The surface that the nanobody covered on small nuclear ribonucleoprotein E comprised one face of a helix, the neighbouring strands and a short loop. It presented aromatic and aliphatic side chains alongside polar and charged ones.

The target sequence was: MSSKQTKQTNLPPINLIFKFLQQSSVVTIWLYEQTQSRIQGKIRGFDEFMNIVIDDAVELSNGKKSELGRILLKGDNITLISSLDV

The starting nanobody sequence was: QVQLQESGGGLVQAGGSLRLSCAASGRTFSPRNMGWFRQAPGKEREFVAAVFRSLGSAYYADSVKGRFTISRDNAKNTVFLQMNSLKPEDTAVYYCAGTDSTFFIYNSGEADYWGKGTQVTVSS

The predicted pose of the binder on its target:
């Protein structure tokens, strides 16, 4: 049996979404053409097309915080998802 | 209404393998997303694995990743869980779950349908 592990960094993006869901990570999400604002919250669910349900969502824009509750983000509008819990 | 029936549980020695099956019956369509949860005595029901119907993407809890494989046969409206390298910690009642939502089933509250469960016991 081989004991050698080769690192692979080309994970499908949806696997990262699953990881954030498992860890209950607070994620930050940037949307297409909305460079001055972002969404923060916890991923509740996702589908195969990266449509994502966010719980406890807040919008952060120009120093203002707006509570959005539970929202659905369409995958086509998402440009970046990040978390400190990597 | 969709009805889920698990089978394939039993007693197995550590290091052994079992294959669980879950047949969906009722109307003509199986649930869009199906998965497996498990519950050990005194513990909460926890996610094990799930698979999407359309693209067949599968996701696993960290505790079973690399040892368990979920698959589905859409022609038979059946989902399977191949469990290899079993450990005593895998001892639990395993429940099949499904939803008509396109969304991935991770939390037990998101399932629309549940089977009655099948016991898996892994002896050391």
């Amino acid at each position: 049996m081989s004991s050698k592990q080769t690192k692979q960094t080309n994970l499908p993006p949806i696997n990262l979404i699953f990881k954030f869901l498992q860890q209950s990570s607070v994620v930050t999400i940037w949307l297409y053409e909305q460079t001055q604002s972002r969404i923060q919250g916890k991923i509740r669910g996702f589908d195969e097309f990266m449509n994502i349900v966010i719980d406890d969502a807040v919008e952060l824009s120009n120093g203002k915080k707006s509570e959005l509750g539970r929202i659905l983000l369409k995958g086509d509008n998402i440009t970046l998802i990040s978390s400190l819990d990597v | 209404q969709v009805q889920l029936q698990e089978s394939g549980g039993g007693l197995v020695q550590a290091g052994g393998s079992l294959r669980l099956s879950c047949a969906a019956s009722g109307r003509t369509f199986s649930p869009r997303n199906m998965g497996w949860f498990r519950q050990a005595p005194g513990k909460e029901r926890e996610f094990v694995a799930a698979v999407f119907r359309s693209l067949g993407s599968a996701y696993y809890a960290d505790s079973v990743k690399g040892r368990f494989t979920i698959s589905r046969d859409n022609a038979k409206n059946t989902v399977f869980l191949q469990m290899n390298s079993l450990k005593p910690e895998d001892t639990a009642v395993y429940y099949c779950a499904g939803t008509d939502s396109t969304f991935f089933i991770y939390n037990s509250g998101e399932a629309d349908y549940w089977g009655k469960g099948t016991q898996v016991t892994v002896s050391s």

Residues were numbered sequentially along each chain, not by an antibody scheme. All structures and outcomes came from computational prediction, and none from an assay. Each mutant was built on, and compared with, the best design so far, termed the working design.

The first mutant combined F52R and F103I. In CDR2, Phe52 had rested against target Phe46, Asp47 and Glu48, while Phe103 in CDR3 had covered target Gly45, Phe46, Val53 and Leu72. The pair was expected to lower affinity. The mutant could not be placed reliably on the target, so no contacts explained the loss.

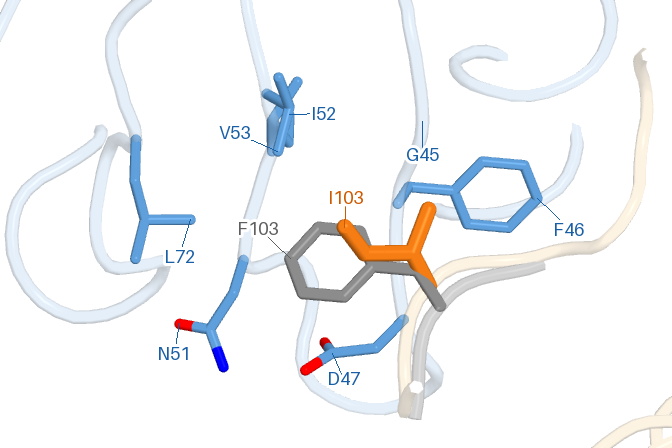
F103I is overlaid on the earlier pose near target Gly45, Phe46, Val53 and Leu72, with the old side chain gray, the new one orange and target residues blue. Only one of the repeated predictions is pictured each time, with dashes for its possible hydrogen bonds; some don't hold up in repeat predictions, and the text doesn't count them.

F104T and E110W altered CDR3, where Phe104 had packed against target Phe18 and Phe46, and Glu110 had formed a salt bridge with target Arg44. The predicted outcome for engagement was essentially no change. Thr104 lost target Phe18 but kept a backbone-to-backbone hydrogen bond with Phe46, and Trp110 lay against target Arg44. The retained bond, or the new packing, may have cushioned the loss of the ring.

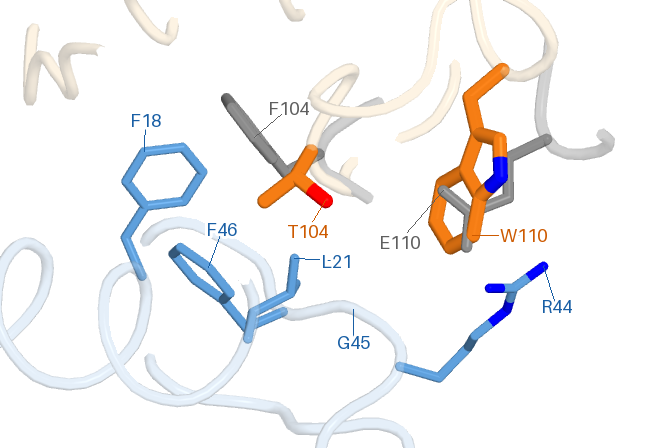
F104T and E110W are shown with target Phe18, Arg44 and Phe46.

F52Y added a hydroxyl to the ring that touched target Phe46, Asp47 and Glu48. Introduced alone, it compromised the computed affinity. No dependable pose emerged, so a poor fit for the hydroxyl remained a conjecture.

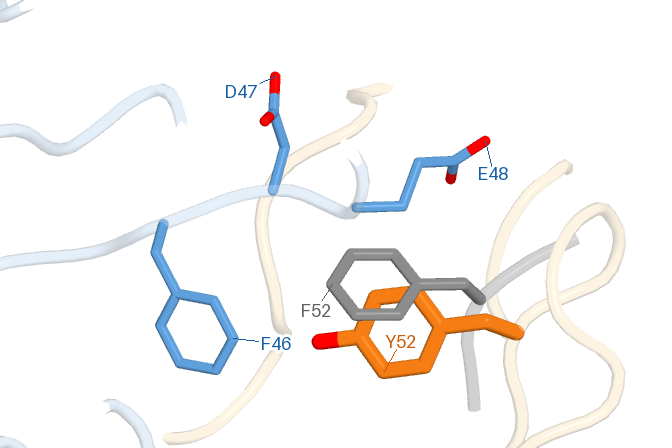
F52Y is shown with target Phe46, Asp47 and Glu48.

S54G and L55T lay beside target Glu48, which Ser54 had grazed and Leu55 had held through packing and a backbone hydrogen bond. I read the pair as a non-event for predicted binding. Both new residues bonded to Glu48 through their backbones, and Thr55 also reached target Phe49, but binder Phe103 left target Leu72. These changes may have cancelled out.

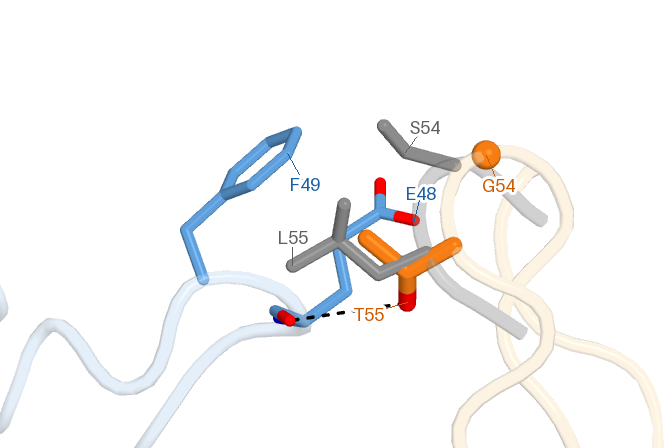
S54G and L55T are shown with target Glu48 and Phe49, with the old binder overlaid on the new pose.

L55S replaced the same leucine at target Glu48, and G109E replaced a CDR3 glycine that had no lasting contact. Carrying both, the binder formed a modelled interaction far stronger than before, and it became the working design. Ser55 kept the backbone bond to Glu48 and added a side-chain hydrogen bond, whereas Glu109 only brushed target Arg44. Binder Thr102 gained a hydrogen bond to target Asp47, although binder Tyr59 and Phe103 lost some packing. A small hydroxyl plausibly suited the carboxylate better than leucine had, but neither swap was isolated.

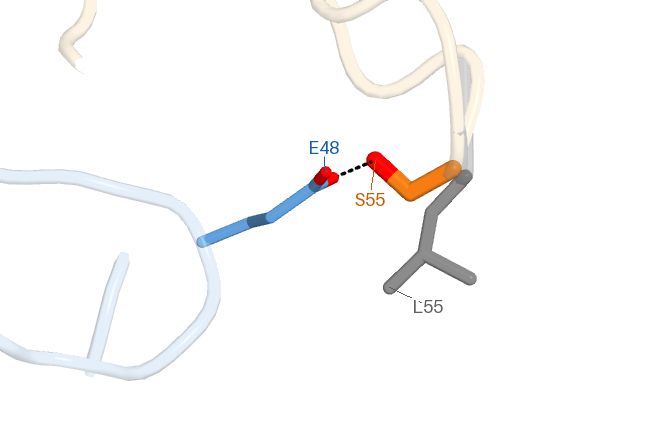
L55S is shown with target Glu48, with the old binder overlaid on the new pose.

Y59I changed a CDR2 tyrosine lying on target Ile14, Asn15 and Phe18, and F103W enlarged a ring that now covered target Gly45, Phe46, Asp47, Asn51 and Val53. Together they yielded a binder predicted to be looser. Ile59 still packed against the helix, but Trp103 retained only target Val53, and binder Phe52 lost target Phe46. The indole may have been too bulky to lie along the strands.

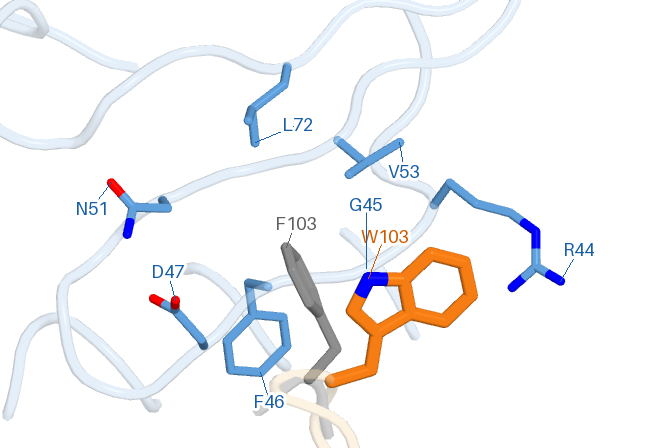
F103W is shown with target Gly45, Phe46, Asp47, Asn51 and Val53.

Y59R and Y106H both faced the target helix, where Tyr59 had touched Ile14, Asn15 and Phe18, and Tyr106 of CDR3 had touched Phe18, Leu21 and Gln22. The swaps were expected to lower affinity sharply. Arg59 hydrogen-bonded to target Asn15, but His106 no longer reached target Gln22, and binder Ser55 lost its backbone bond to target Glu48. More polar side chains probably made a poorer cover for this largely hydrophobic face.

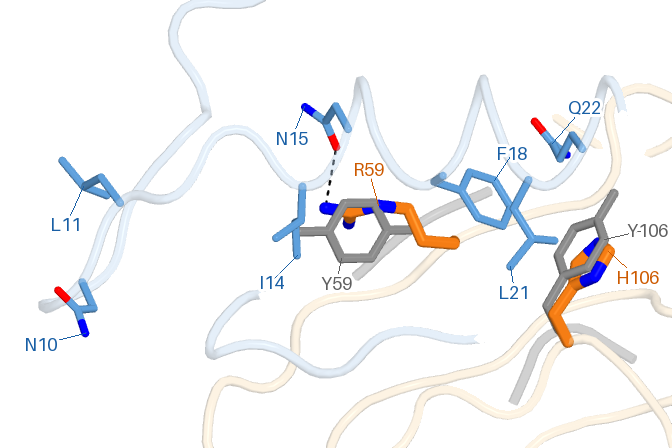
Y59R and Y106H are shown with target Ile14, Asn15, Phe18, Leu21 and Gln22.

S57V changed a CDR2 serine with no persistent target contact. The predicted outcome for engagement was an improvement, and the swap was carried forward. Val57 made no steady contact either, but binder Tyr59 regained its packing against target Phe46. The effect was presumably indirect, with the branched side chain perhaps steadying this part of CDR2.

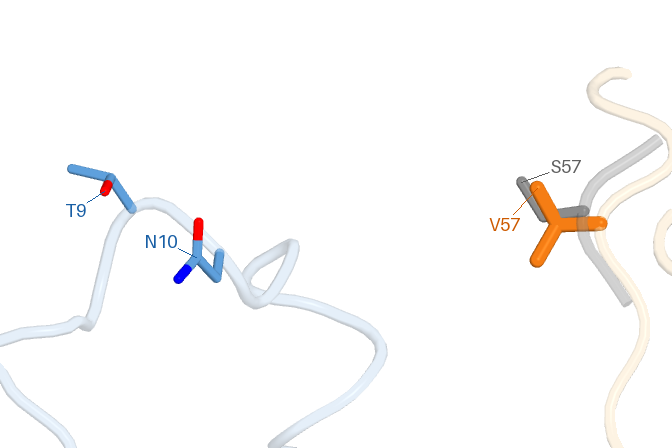
S57V is shown with target Thr9 and Asn10.

F52L removed the ring lying on target Phe46, Asp47 and Glu48, while Y59F changed a tyrosine now hydrogen-bonded to target Asn15. Introduced together, they gave a reduced computed affinity. Leu52 touched only target Glu48, and Phe59 kept hydrophobic contacts but lost the bonds to Asn15. Either could have contributed, although the shrunken coverage at position 52 offered a ready explanation.

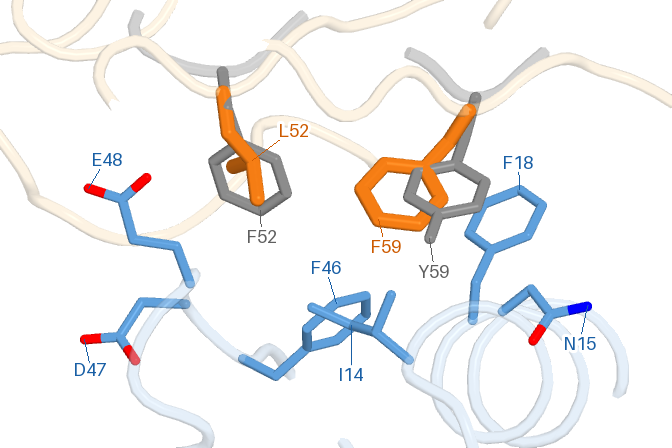
F52L and Y59F are shown with target Asn15, Phe18, Phe46, Asp47 and Glu48.

S54R replaced the serine that skimmed target Glu48, and E110D shortened the acid paired with target Arg44. In my reading, the pair was a gain for predicted binding, and both swaps entered the working design. Arg54 packed against target Phe49, while Asp110 preserved the salt bridge. Arginine often lies favorably on aromatic rings, but its contribution could not be separated from that of the shorter acid.

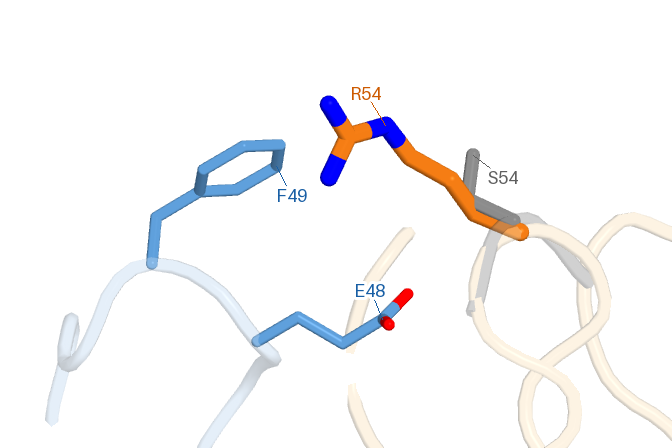
S54R is shown with target Glu48 and Phe49.

F52M replaced the ring spanning target Phe46 to Glu48, and S55N replaced the serine bonded to Glu48. With both, the modelled interaction was far weaker than that of the working design. Met52 retained only target Glu48, which Asn55 scarcely reached, and binder Tyr59 and Phe104 lost contacts with the helix. Loosening the hold on the target loop seemed to unsettle the wider interface.

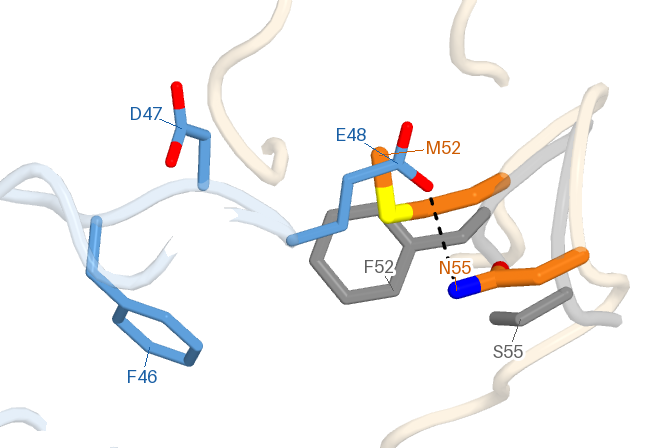
F52M and S55N are shown with target Phe46, Asp47 and Glu48.

F52Y and F103L changed the two rings that shared target Phe46 and Asp47. Applied together, they yielded a much looser binder in the prediction. Tyr52 hydrogen-bonded to the backbone of target Phe46 instead of packing against that residue, and Leu103 kept only target Phe46 and Val53. Binder Thr102 also lost its bond to target Asp47. The new polar contact apparently could not repay these losses.

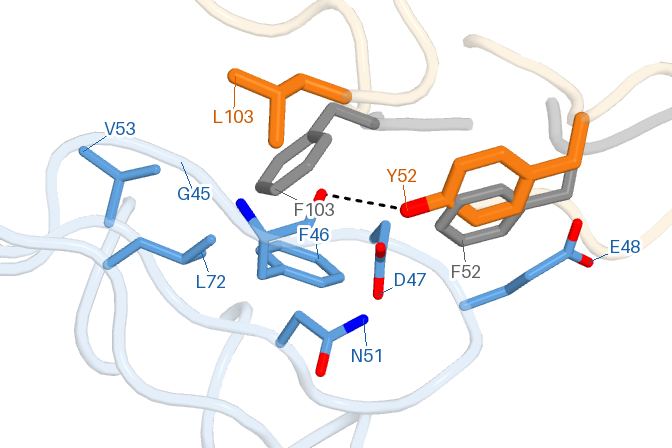
F52Y and F103L are shown with target Phe46, Asp47, Glu48, Asn51 and Val53.

Y59G removed a side chain that touched target Ile14, Asn15, Phe18 and Phe46, and F104Y extended the ring on target Phe18 and Phe46. This mutant was expected to have far lower affinity. Tyr104 reproduced the old contacts, whereas Gly59 barely met target Phe18. The missing bulk at position 59 was therefore the likelier cause.

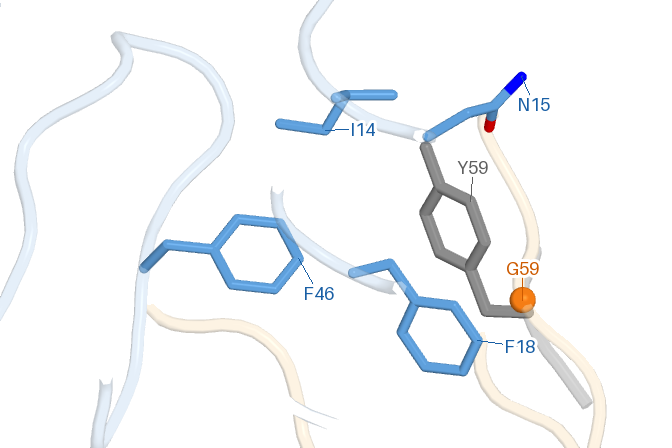
Y59G is shown with target Ile14, Asn15, Phe18 and Phe46.

F52V put a short, branched side chain in place of the ring over target Phe46, Asp47 and Glu48. The predicted outcome was a large loss of engagement. Val52 only grazed Glu48, and binder Tyr59 lost target Asn15 and Phe46, although binder Phe104 picked up contacts. Valine was probably too small to span the site.

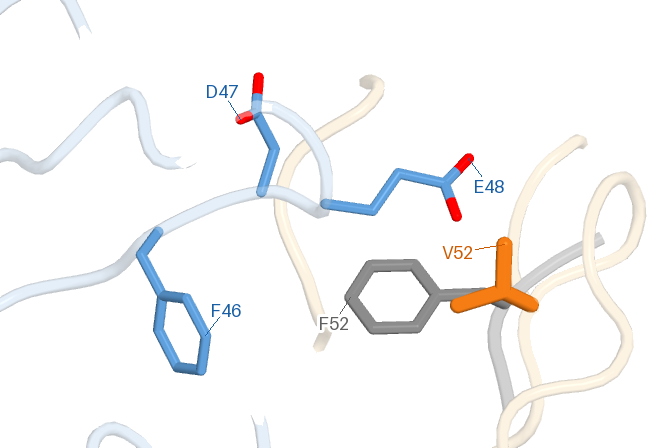
F52V is shown with target Phe46, Asp47 and Glu48.

D100L changed a CDR3 aspartate that had no stable contact with the target. The computed affinity was conserved. Leu100 likewise stayed clear of the target, which probably explained why removing the charge mattered little.

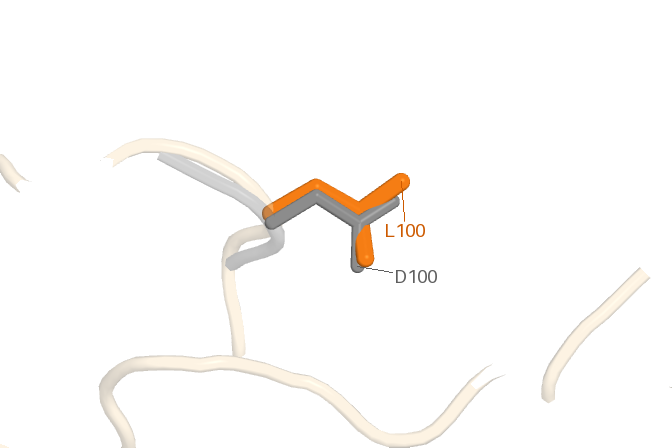
D100L is shown, with no target residue close enough to be drawn.

R54S removed the arginine on target Phe49, and Y106P replaced the tyrosine on target Phe18, Leu21 and Gln22. I took the result as a heavy loss for predicted binding. Ser54 bonded to target Glu48 instead, Pro106 fell short of target Gln22, and binder Tyr59 and Thr102 lost hydrogen bonds. Proline may have distorted CDR3, though the loss of Phe49 packing could also have counted.

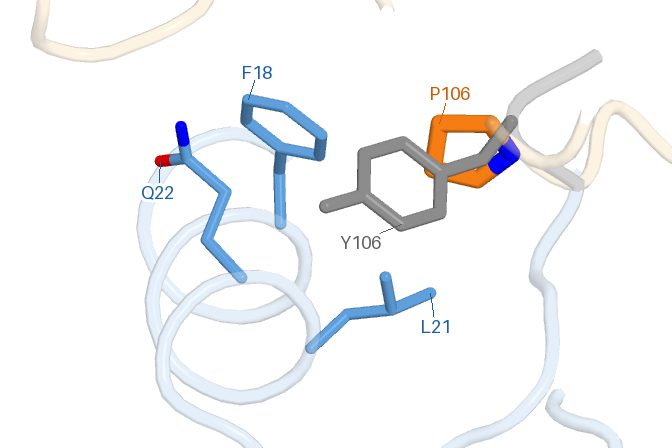
Y106P is shown with target Phe18, Leu21 and Gln22.

Y59L replaced the tyrosine that covered target Ile14, Asn15, Phe18 and Phe46 and hydrogen-bonded to Asn15. The modelled interaction roughly matched that of the working design, which was retained. Leu59 packed against target Asn15, Phe18 and Phe46, while binder Phe52 picked up target Ile14. Hydrophobic bulk thus seemed to matter more here than the hydrogen bonds.

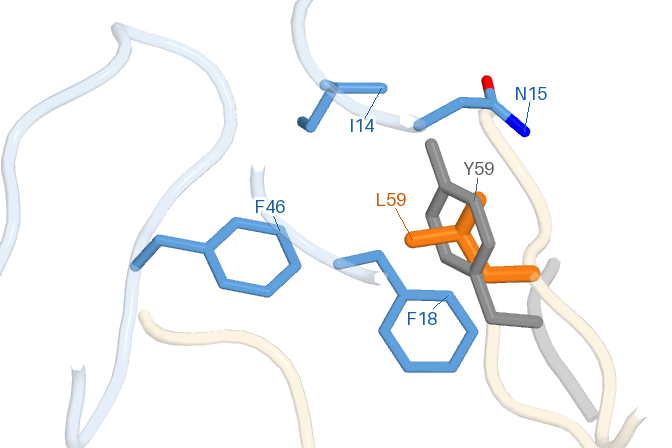
Y59L is shown with target Ile14, Asn15, Phe18 and Phe46.

F104R exchanged the ring on target Phe18 and Phe46 for a cationic side chain. It yielded a binder predicted to be far looser. No trustworthy pose was obtained, but since threonine had been tolerated in a double mutant, placing a long, charged group in this hydrophobic patch seemed more costly than losing the ring.

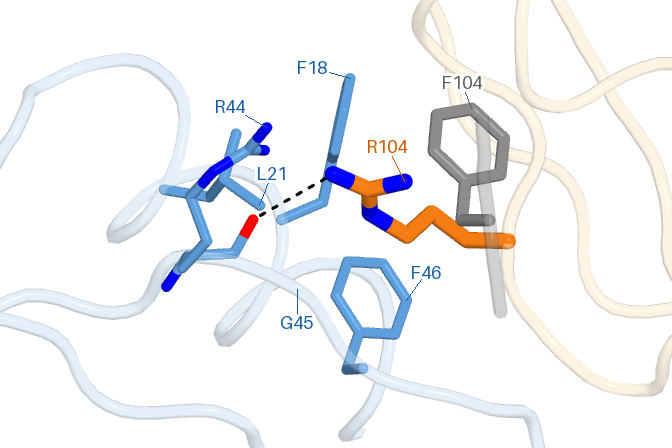
F104R is shown with target Phe18, Leu21, Arg44 and Phe46.

S55D changed the serine bonded to target Glu48, and F103L changed the ring on target Gly45, Phe46, Asp47, Asn51 and Val53. The pair was expected to lower affinity greatly. Asp55 lost steady contact and Leu103 kept only target Phe46, although binder Asp62 gained a salt bridge to target Lys19. Repulsion from Glu48 and thinner coverage of the strands were both plausible causes.

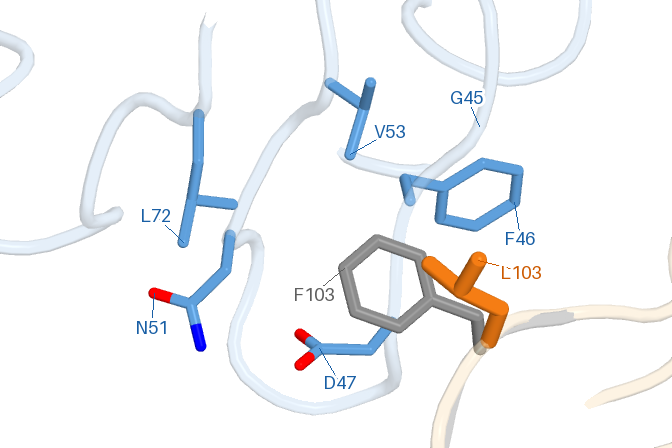
F103L is shown with target Gly45, Phe46, Asp47, Asn51 and Val53.

The best design overall carried S54R, L55S, S57V, G109E and E110D. It had a confidently modelled interface and was predicted to bind far better than the starting nanobody.

Its sequence was: QVQLQESGGGLVQAGGSLRLSCAASGRTFSPRNMGWFRQAPGKEREFVAAVFRRSGVAYYADSVKGRFTISRDNAKNTVFLQMNSLKPEDTAVYYCAGTDSTFFIYNSEDADYWGKGTQVTVSS

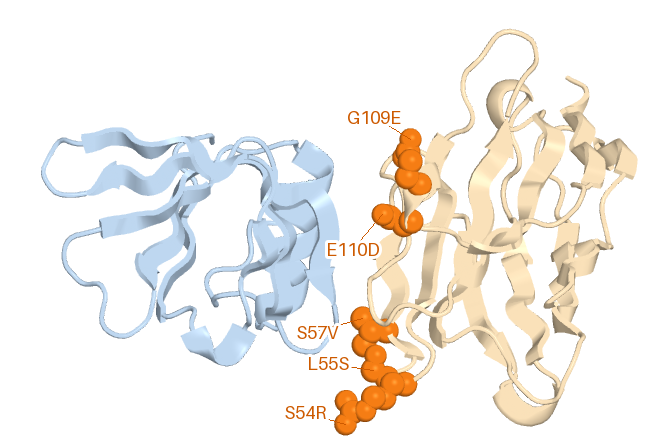
The final complex is shown with the target pale blue, the binder pale orange and the side chains that differ from the start as orange spheres.

Taken together, the predictions favored a binder that laid aromatic side chains around target Phe18 and Phe46. Binder Phe52 was the clearest requirement, since every mutant that replaced it fared worse, including those with tyrosine or valine alone. Keeping binder Phe103 on the strands and Tyr106 on the helix was also favored, though only on the evidence of paired swaps. Binder position 59 called for hydrophobic bulk, from tyrosine or leucine, and position 104 for an uncharged residue that preserved the backbone bond to target Phe46.

Around this core, the favored binder offered a small hydrogen-bond donor at position 55 to target Glu48, an arginine at 54 to target Phe49 and an acid at 110 to target Arg44, all inferred from double mutants, with valine at 57 as apparent indirect support. The predictions argued against arginine at binder position 104 and, less directly, against glycine or arginine at 59, proline or histidine at 106, and aspartate or asparagine at 55.